The target was a head-tail connector protein from Limosilactobacillus, or possibly one domain of it. The site of interest was a largely helical surface, with a tryptophan in the middle and loops to either side.

This was the target's sequence: MADEQQISTEDMLDYLNLDETPENKAVVDVTLKASQSWLQSAINENLSASVLNADDDYITAVKALASAMFYDRTLANGVPLGVKMLITILQGRYDKWPNNQNIKDSDTKPTNSKM

The binder was a nanobody, which began like this: QVQLVESGGGLVQAGGSLRLSCAASGRTGSLAAMGWFRQAQGKEREFVATIITLSDRTYYTNSVKGRFTISRDDATNTVYLQMNSLKPEDTAIYYCAAIDLSGSPTVRVPSSYNYWGQGTQVTVSS

Computed backbone of the complex, before any changes:
Amino acid sequence: MADEQQISTEDMLDYLNLDETPENKAVVDVTLKASQSWLQSAINENLSASVLNADDDYITAVKALASAMFYDRTLANGVPLGVKMLITILQGRYDKWPNNQNIKDSDTKPTNSKM
Amino acid sequence: QVQLVESGGGLVQAGGSLRLSCAASGRTGSLAAMGWFRQAQGKEREFVATIITLSDRTYYTNSVKGRFTISRDDATNTVYLQMNSLKPEDTAIYYCAAIDLSGSPTVRVPSSYNYWGQGTQVTVSS
């Protein structure tokens, strides 16, 4: 099993160079959890947290999206281009990923696979 | 702060097609998912289809796969449900719904959805 990297609220506060106040912790906790969860759904809802947290591109995307949401909760300026590029890479990497790491011949054709 | 307006419901013969539309207005930049639920007479509201705005990845309930297609027009914040090969069991009130980025990505569960339209009746006669 690949090593899992879990992004903590404290790690994200340090990344953003923010004081560990209750207000900052509450906002960062919500945005971090939302970013992790929505990126999973955007990539492939069947991926486990352990698979995703071992992927450095996923971790980078989580930090970037959480940062954008922290400073612009409504994403009025849109999703950062770097996040969109990482989603495209991650979708390609996991497009045919089954419910586990073993790609089974009986389940290799997801609906949105290559034309 | 988001309003959803549905259109396109009606009466159709079995085997026919119908296209539902859902236009979102207001602060739509925060929407993470837009989708459709349906509720038949005497039954619970059930998930039909959803599209994730970050990636346009789609999710469907099994009974509609291959017959229904959800799509999104980003420029107009409109989501469509193309319903082909309609069956009498597809008869229901169809609701457009949306999840805010702060919400849960459990897209198949009605309680995850922050915004709902008023519903449009789809009736499929045998």

Every structure here was computed, and every verdict on binding is a prediction drawn from a modelled interface, not a measurement. Residues are numbered sequentially along each chain, with no antibody scheme.

At the start, all three binding loops met the target's Trp38. CDR1 also touched target Thr74, CDR2 ran along the target from Ser41 to Glu45, and CDR3 reached its Ser37, Glu45 and Leu75. Each mutant was made from, and compared with, the best nanobody so far, which I'll call the working design.

The first mutant had leucine in place of Ile52, a CDR2 residue that lay against the target's Trp38, Ser41 and Ala42. It was predicted to bind about as well, so the working design stood. Leucine kept the same neighbours, although the salt bridge from nanobody Arg108 to target Glu45 was lost. A hydrophobic side chain of equal size apparently filled the space adequately.

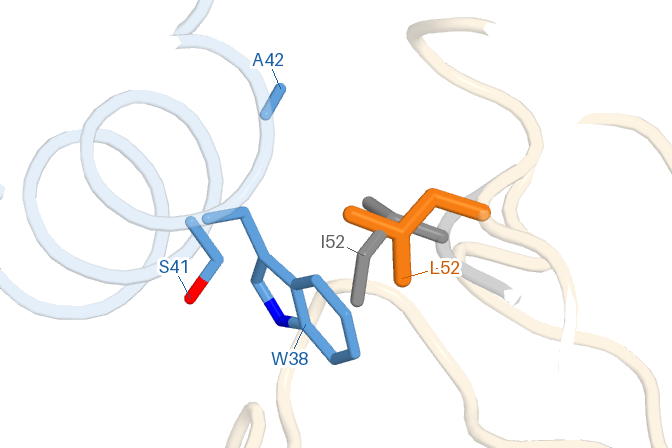
Leucine in place of Ile52 is shown beside target Trp38, Ser41 and Ala42, with the old side chain gray, the new one orange and the target's residues blue. Here and below, any dashes link polar atoms that lie close in one sampled model; only those that persist from model to model count as bonds in the text.

Next came threonine in place of that same Ile52, with asparagine in place of Ser55, which touched target Ala42 and hydrogen-bonded to its backbone. This mutant was predicted to bind worse. It had no reliable pose from which to read contacts. Polarity at 52 or extra bulk at 55 could have been responsible.

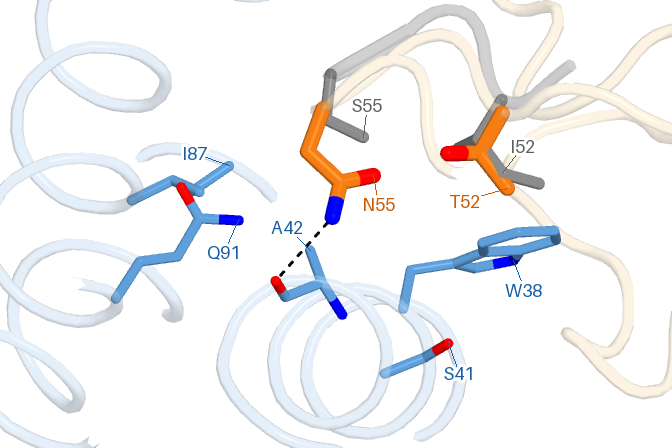
Threonine in place of Ile52 and asparagine in place of Ser55 appear with target Trp38, Ser41, Ala42, Ile87 and Gln91.

In CDR3, Gly103 made a hydrogen bond from its backbone to target Trp38. With alanine in place of Gly103, predicted binding hardly moved, and the glycine was kept. The bond survived, as one might expect of a contact that needs no side chain, and nanobody Ser55 gained a backbone hydrogen bond to target Gln91.

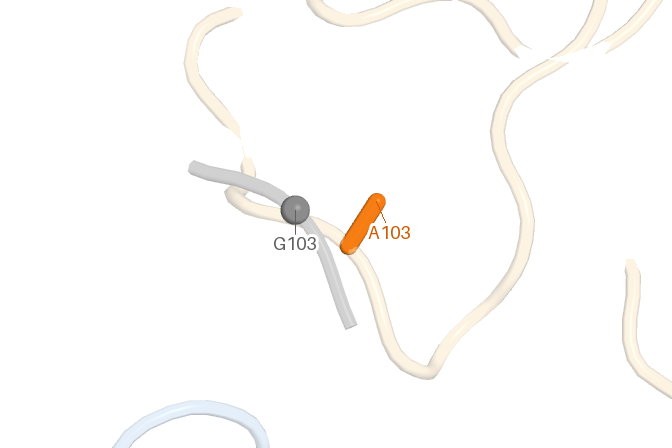
Alanine in place of Gly103 is shown with no target residue near enough to draw.

Back in CDR2, one mutant combined phenylalanine in place of Leu54 with serine in place of Arg57. The leucine had nestled among the target's Trp38, Ala42 and Val79, while the arginine lay along its Ile43 and Asn44, hydrogen-bonding to the Ile43 backbone. The pair was predicted to bind far worse, and no trustworthy pose emerged. The ring may have been too large, the serine too short, or both.

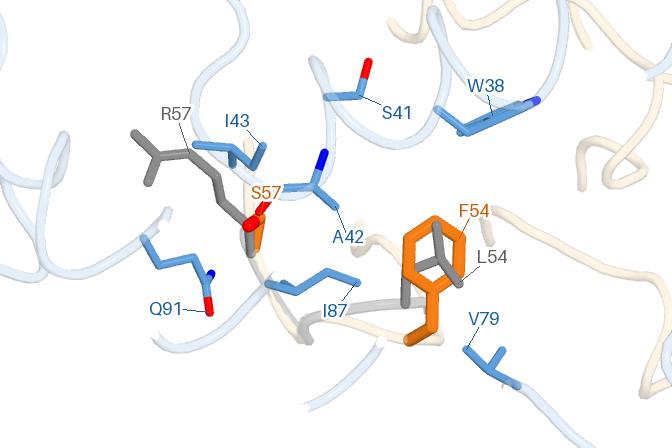
Phenylalanine in place of Leu54 and serine in place of Arg57 are overlaid on the earlier pose, near target Trp38, Ala42, Ile43 and Val79.

What about glycine in place of Ser104, a CDR3 residue that only grazed target Trp38? The mutant was predicted to bind much as before and was not adopted. Glycine grazed the same ring, which suggests that the serine side chain had contributed little.

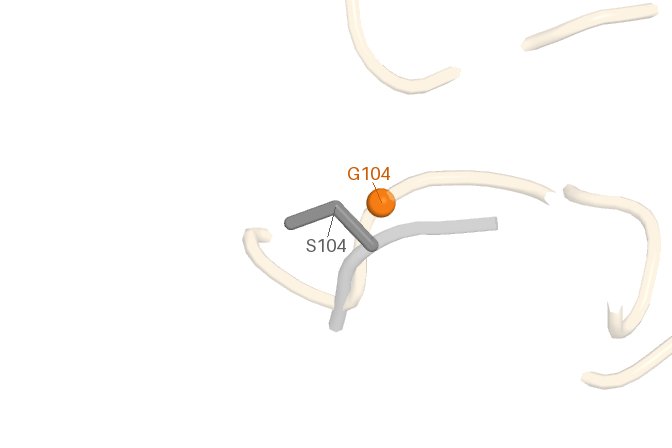
Glycine in place of Ser104 appears without any target residue in drawing range.

Then came aspartate in place of Ser55, the hydrogen-bond partner of the target's Ala42 backbone. This one was predicted to bind worse, and its pose was uncertain. A serine hydroxyl can donate a hydrogen bond to a backbone carbonyl and a charged aspartate cannot, which may explain the loss. Like the earlier asparagine, it may also have been too bulky.

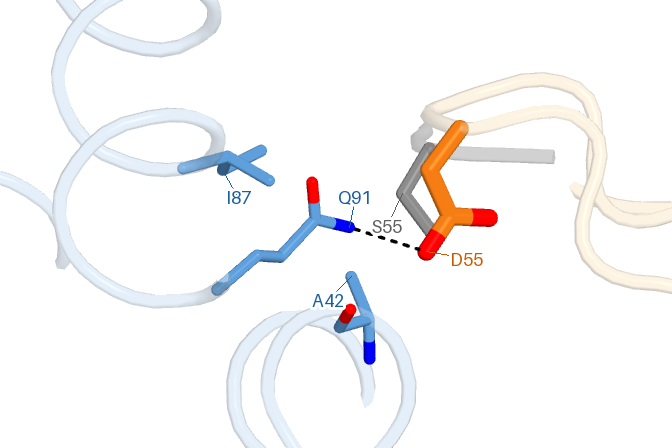
Aspartate in place of Ser55 is drawn with target Ala42, Ile87 and Gln91.

Another mutant put aspartate in place of Ser30 and tyrosine in place of Arg57. The serine, in CDR1, had touched target Thr74 and shared a backbone-to-backbone hydrogen bond with it, and the arginine had held target Ile43 and Asn44. The result was predicted to bind far worse and could not be placed with confidence. Both mutants lacking Arg57 had now fared badly, though neither changed it alone.

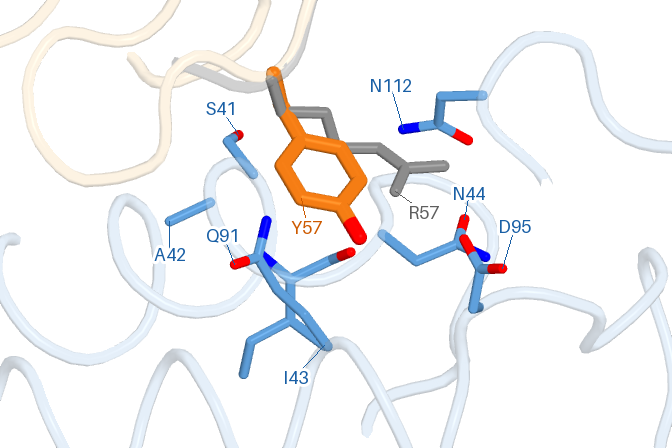
Tyrosine in place of Arg57 is overlaid on the earlier pose, near target Ile43, Asn44, Gln91 and Asp95.

Now consider methionine in place of Ser30, beside target Thr74, together with glycine in place of Ala32, a CDR1 residue that rested on target Trp38. This mutant was predicted to bind far better, and it became the working design. Methionine spread across the target's Arg73, Thr74 and Leu75, while glycine scarcely reached the tryptophan. The pose shifted too. Nanobody Leu54 gained target Ile87 and nanobody Pro105 gained target Ser41, while nanobody Leu101 left target Leu75. Perhaps the long, flexible methionine covered more of the target's loop while removing a methyl group let the nanobody resettle, but neither substitution can take the credit alone.

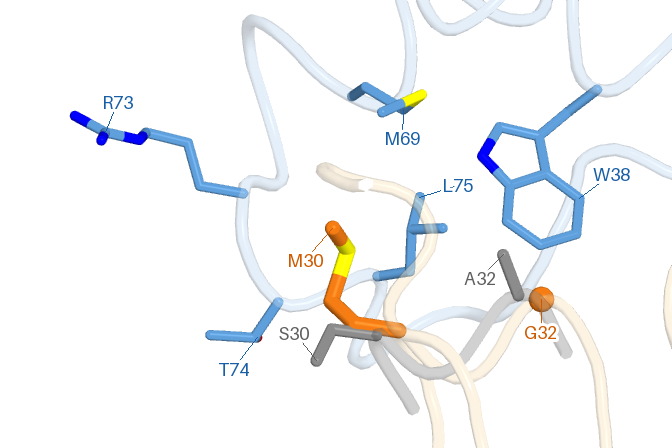
Methionine in place of Ser30 and glycine in place of Ala32 appear with target Trp38, Met69, Arg73, Thr74 and Leu75.

On that background came histidine in place of Arg27 and valine in place of Leu54. The CDR1 arginine had just brushed target Thr74, whereas the leucine sat among the target's Trp38, Ala42, Val79 and Ile87. The mutant was predicted to bind far worse. Histidine found no stable partner, valine kept only Val79 and Ile87, and the pose moved, bringing nanobody Ile52 back onto target Trp38. The likelier cause was that valine was too short to span this hydrophobic patch.

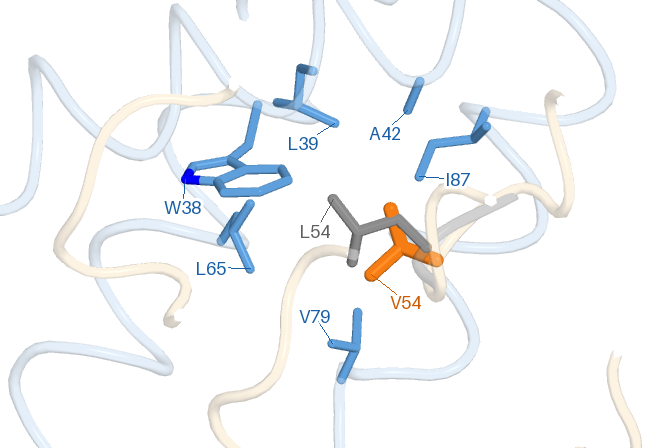
Valine in place of Leu54 is shown among target residues including Trp38, Ala42, Val79 and Ile87.

The next mutant carried tryptophan in place of Gly32, at the edge of target Trp38, and threonine in place of Pro105, which pressed against the target's Ser37, Trp38 and Ser41 from CDR3. It was predicted to bind far worse, with no dependable pose. A large ring may not have fitted at 32, and losing proline may have loosened CDR3.

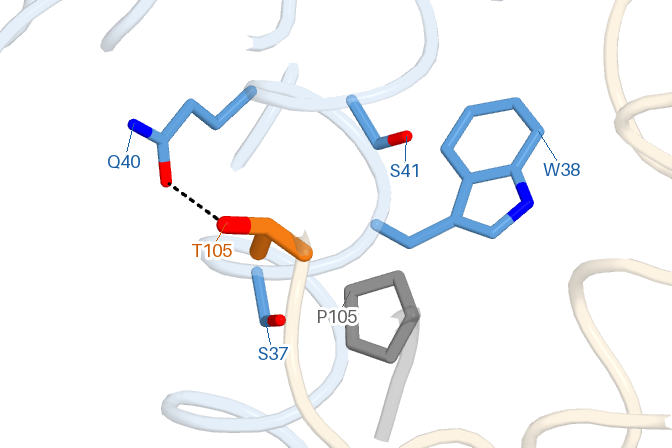
Threonine in place of Pro105 is drawn beside target Ser37, Trp38, Gln40 and Ser41.

Then there was phenylalanine in place of Leu101, a CDR3 residue that leaned on target Trp38 and hydrogen-bonded to it through the backbone. Predicted to bind better, this mutant became the working design. Phenylalanine kept those contacts, reached the target's Met69, Thr74, Leu75 and Val79, and added a backbone hydrogen bond to its Arg73. As the pose shifted, nanobody Arg57 formed a salt bridge with target Asp95, nanobody Tyr59 bonded to the backbone of target Glu45, and the backbone of nanobody Ser102 bonded to target Arg73. Meanwhile, nanobody Met30 let go of target Arg73 and Leu75. Here a single substitution earned the gain, probably because the broad ring filled a mostly hydrophobic space that leucine had left open.

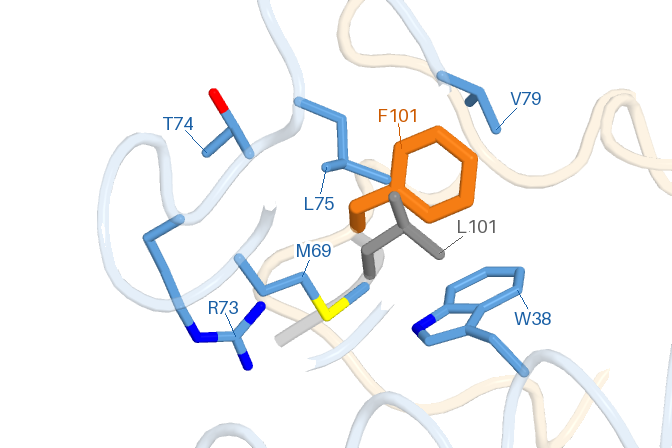
Phenylalanine in place of Leu101 appears among target Trp38, Met69, Arg73, Thr74, Leu75 and Val79.

Alanine in place of Gly32 restored the starting residue beside target Trp38. It came with valine in place of Ile52, which by then touched target Ser41 and Ala42. This combination was predicted to bind far worse. Both new side chains contacted Trp38, as did nanobody Val107. However, nanobody Met30 slid from target Thr74 to Val79, and nanobody Phe101 and Ser102 lost their backbone bonds to target Arg73. More contact with the tryptophan seems to have come at the expense of the neighbouring loop.

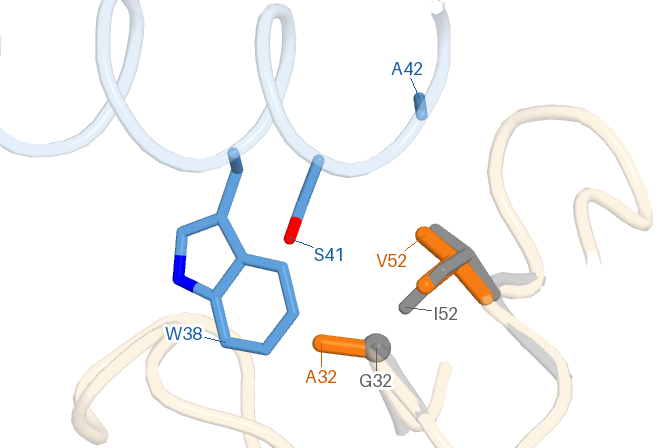
Alanine in place of Gly32 and valine in place of Ile52 are shown with target Trp38, Ser41 and Ala42.

Another pairing was alanine in place of Arg27, then faintly touching target Ala76, and arginine in place of Gly103, whose backbone bonded to target Trp38. Predicted binding was essentially unchanged, and so the working design stayed. Alanine made no lasting contact, and arginine preserved the backbone bond. Elsewhere, gains and losses apparently balanced: nanobody Met30 picked up target Leu75 and Gly78, for example, while nanobody Leu54 lost target Ile87.

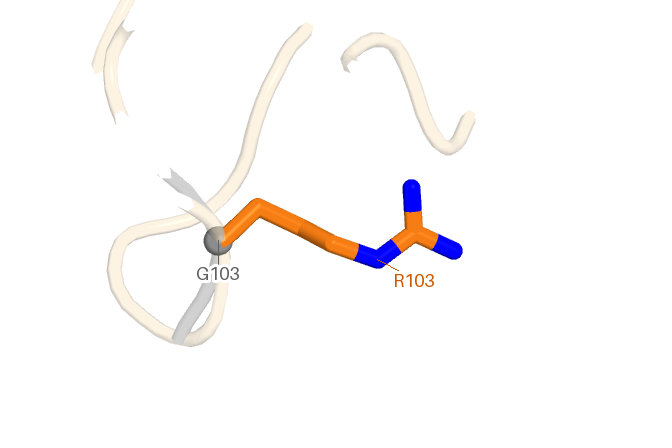
Arginine in place of Gly103 is shown with the old binder overlaid on the new pose and no target residue close enough to draw.

Next was tyrosine in place of Gly32, on the fringe of target Trp38, with valine in place of Ile52, the neighbour of target Ser41 and Ala42. The mutant was predicted to bind far worse, and its position on the target was unresolved. Every replacement of Gly32 had accompanied a large loss, which fits a shortage of room, although each came with a second substitution.

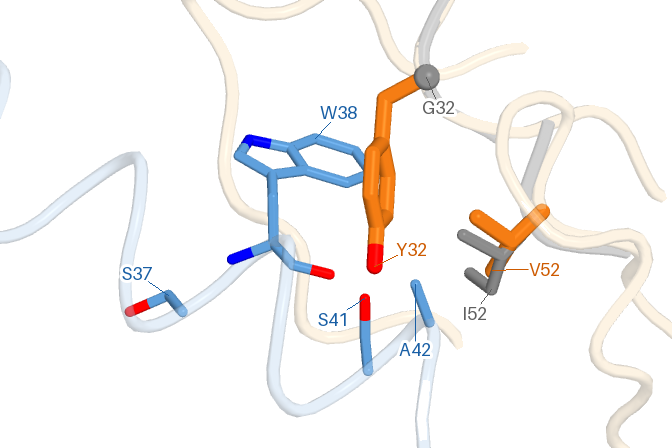
Tyrosine in place of Gly32 and valine in place of Ile52 are overlaid on the earlier pose, by target Ser37, Trp38, Ser41 and Ala42.

In CDR3, leucine in place of Gly103 was joined by isoleucine in place of Pro105. The glycine had bonded to target Trp38, and the proline had covered target Ser37, Trp38 and Ser41. This nanobody was predicted to bind worse. Leucine retained the backbone bond, and isoleucine added one to Ser37 but lost touch with Ser41. Backbone bonds from nanobody Ser55 to target Gln91 and from nanobody Phe101 to target Arg73 also disappeared. Since position 103 had tolerated alanine and arginine, losing the rigid proline was the more plausible cause.

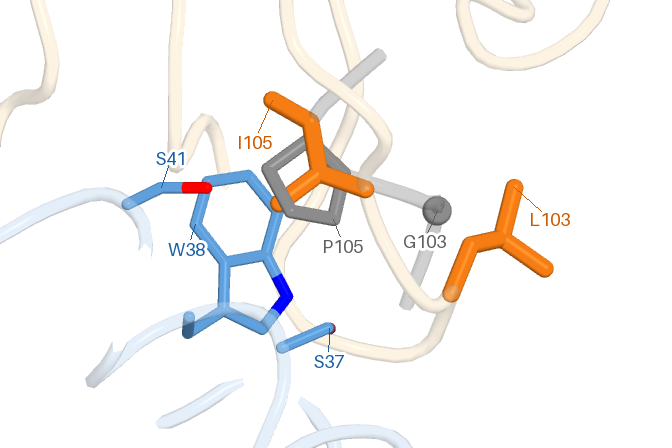
Leucine in place of Gly103 and isoleucine in place of Pro105 appear with target Ser37, Trp38 and Ser41.

What of arginine in place of Leu54, amid the target's Trp38, Ala42, Val79 and Ile87? That mutant was predicted to bind far worse. No convincing pose was found, but burying a long, charged side chain among hydrophobic ones would probably be costly.

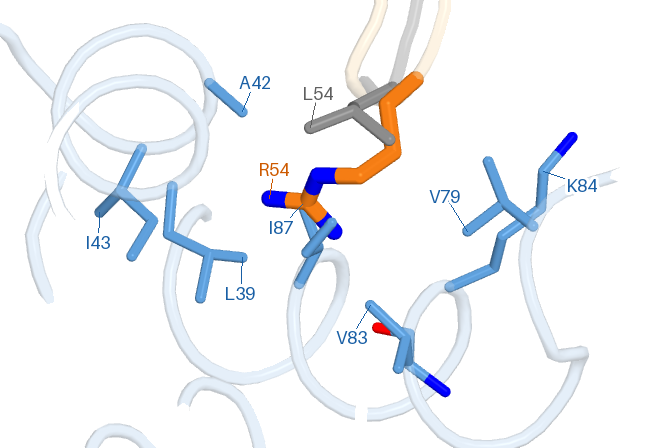
Arginine in place of Leu54 is overlaid on the earlier pose, near target Leu39, Ala42, Val79 and Ile87.

Serine in place of Ile52 changed only the side chain resting on target Ser41 and Ala42. The nanobody was predicted to bind far worse with it. Serine held no consistent contact, and nearby Ser55 on the nanobody lost its grip on target Ala42 and Gln91. New contacts from nanobody Met30 and Arg57 did not compensate. The isoleucine's bulk had presumably both covered the helix and braced CDR2.

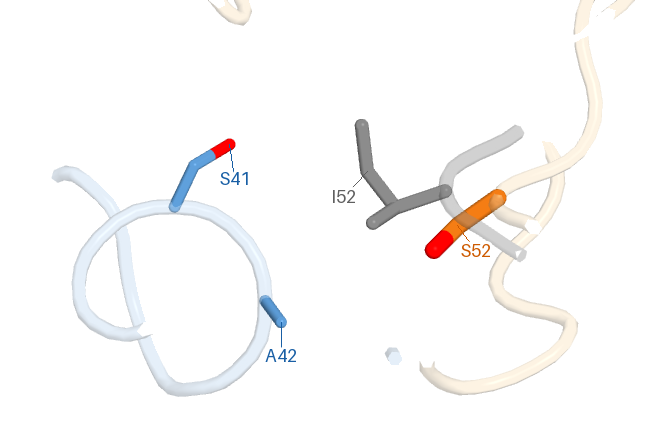
Serine in place of Ile52 is drawn beside target Ser41 and Ala42.

The best design overall therefore carried methionine in place of Ser30, glycine in place of Ala32 and phenylalanine in place of Leu101. It was predicted to bind far better than the starting nanobody, and its interface was modelled with confidence.

This was its sequence: QVQLVESGGGLVQAGGSLRLSCAASGRTGMLGAMGWFRQAQGKEREFVATIITLSDRTYYTNSVKGRFTISRDDATNTVYLQMNSLKPEDTAIYYCAAIDFSGSPTVRVPSSYNYWGQGTQVTVSS

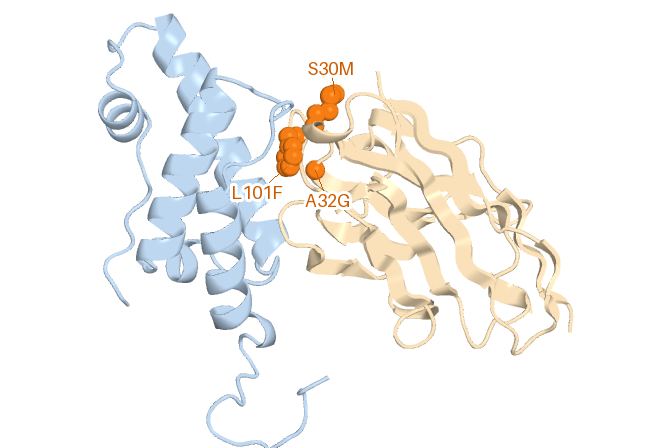
The whole final complex is shown with the target pale blue, the binder pale orange and the side chains that differ from the start as orange spheres.

So what did this target want? The predictions favored well-fitted hydrophobic side chains around its Trp38. On the nanobody, that meant an aromatic ring at 101, leucine at 54, isoleucine or leucine at 52, and probably proline at 105. They favored methionine at 30 and glycine at 32 as a pair. Around that core, the preferred design kept polar anchors: a small hydroxyl at 55 for the backbone of target Ala42, arginine at 57 for target Ile43 and Asp95, and CDR3 backbone bonds to target Trp38 and Arg73. Nanobody Tyr59 and Arg108 held target Glu45, though neither was varied.

Nanobody positions 27, 103 and 104 accepted some changes without predicted benefit. The predictions argued against a small polar residue at 52, a positive charge at 54 and a negative charge at 55. Less directly, through paired substitutions, they also argued against resizing Leu54, adding bulk at 32, and giving up Arg57 or Pro105.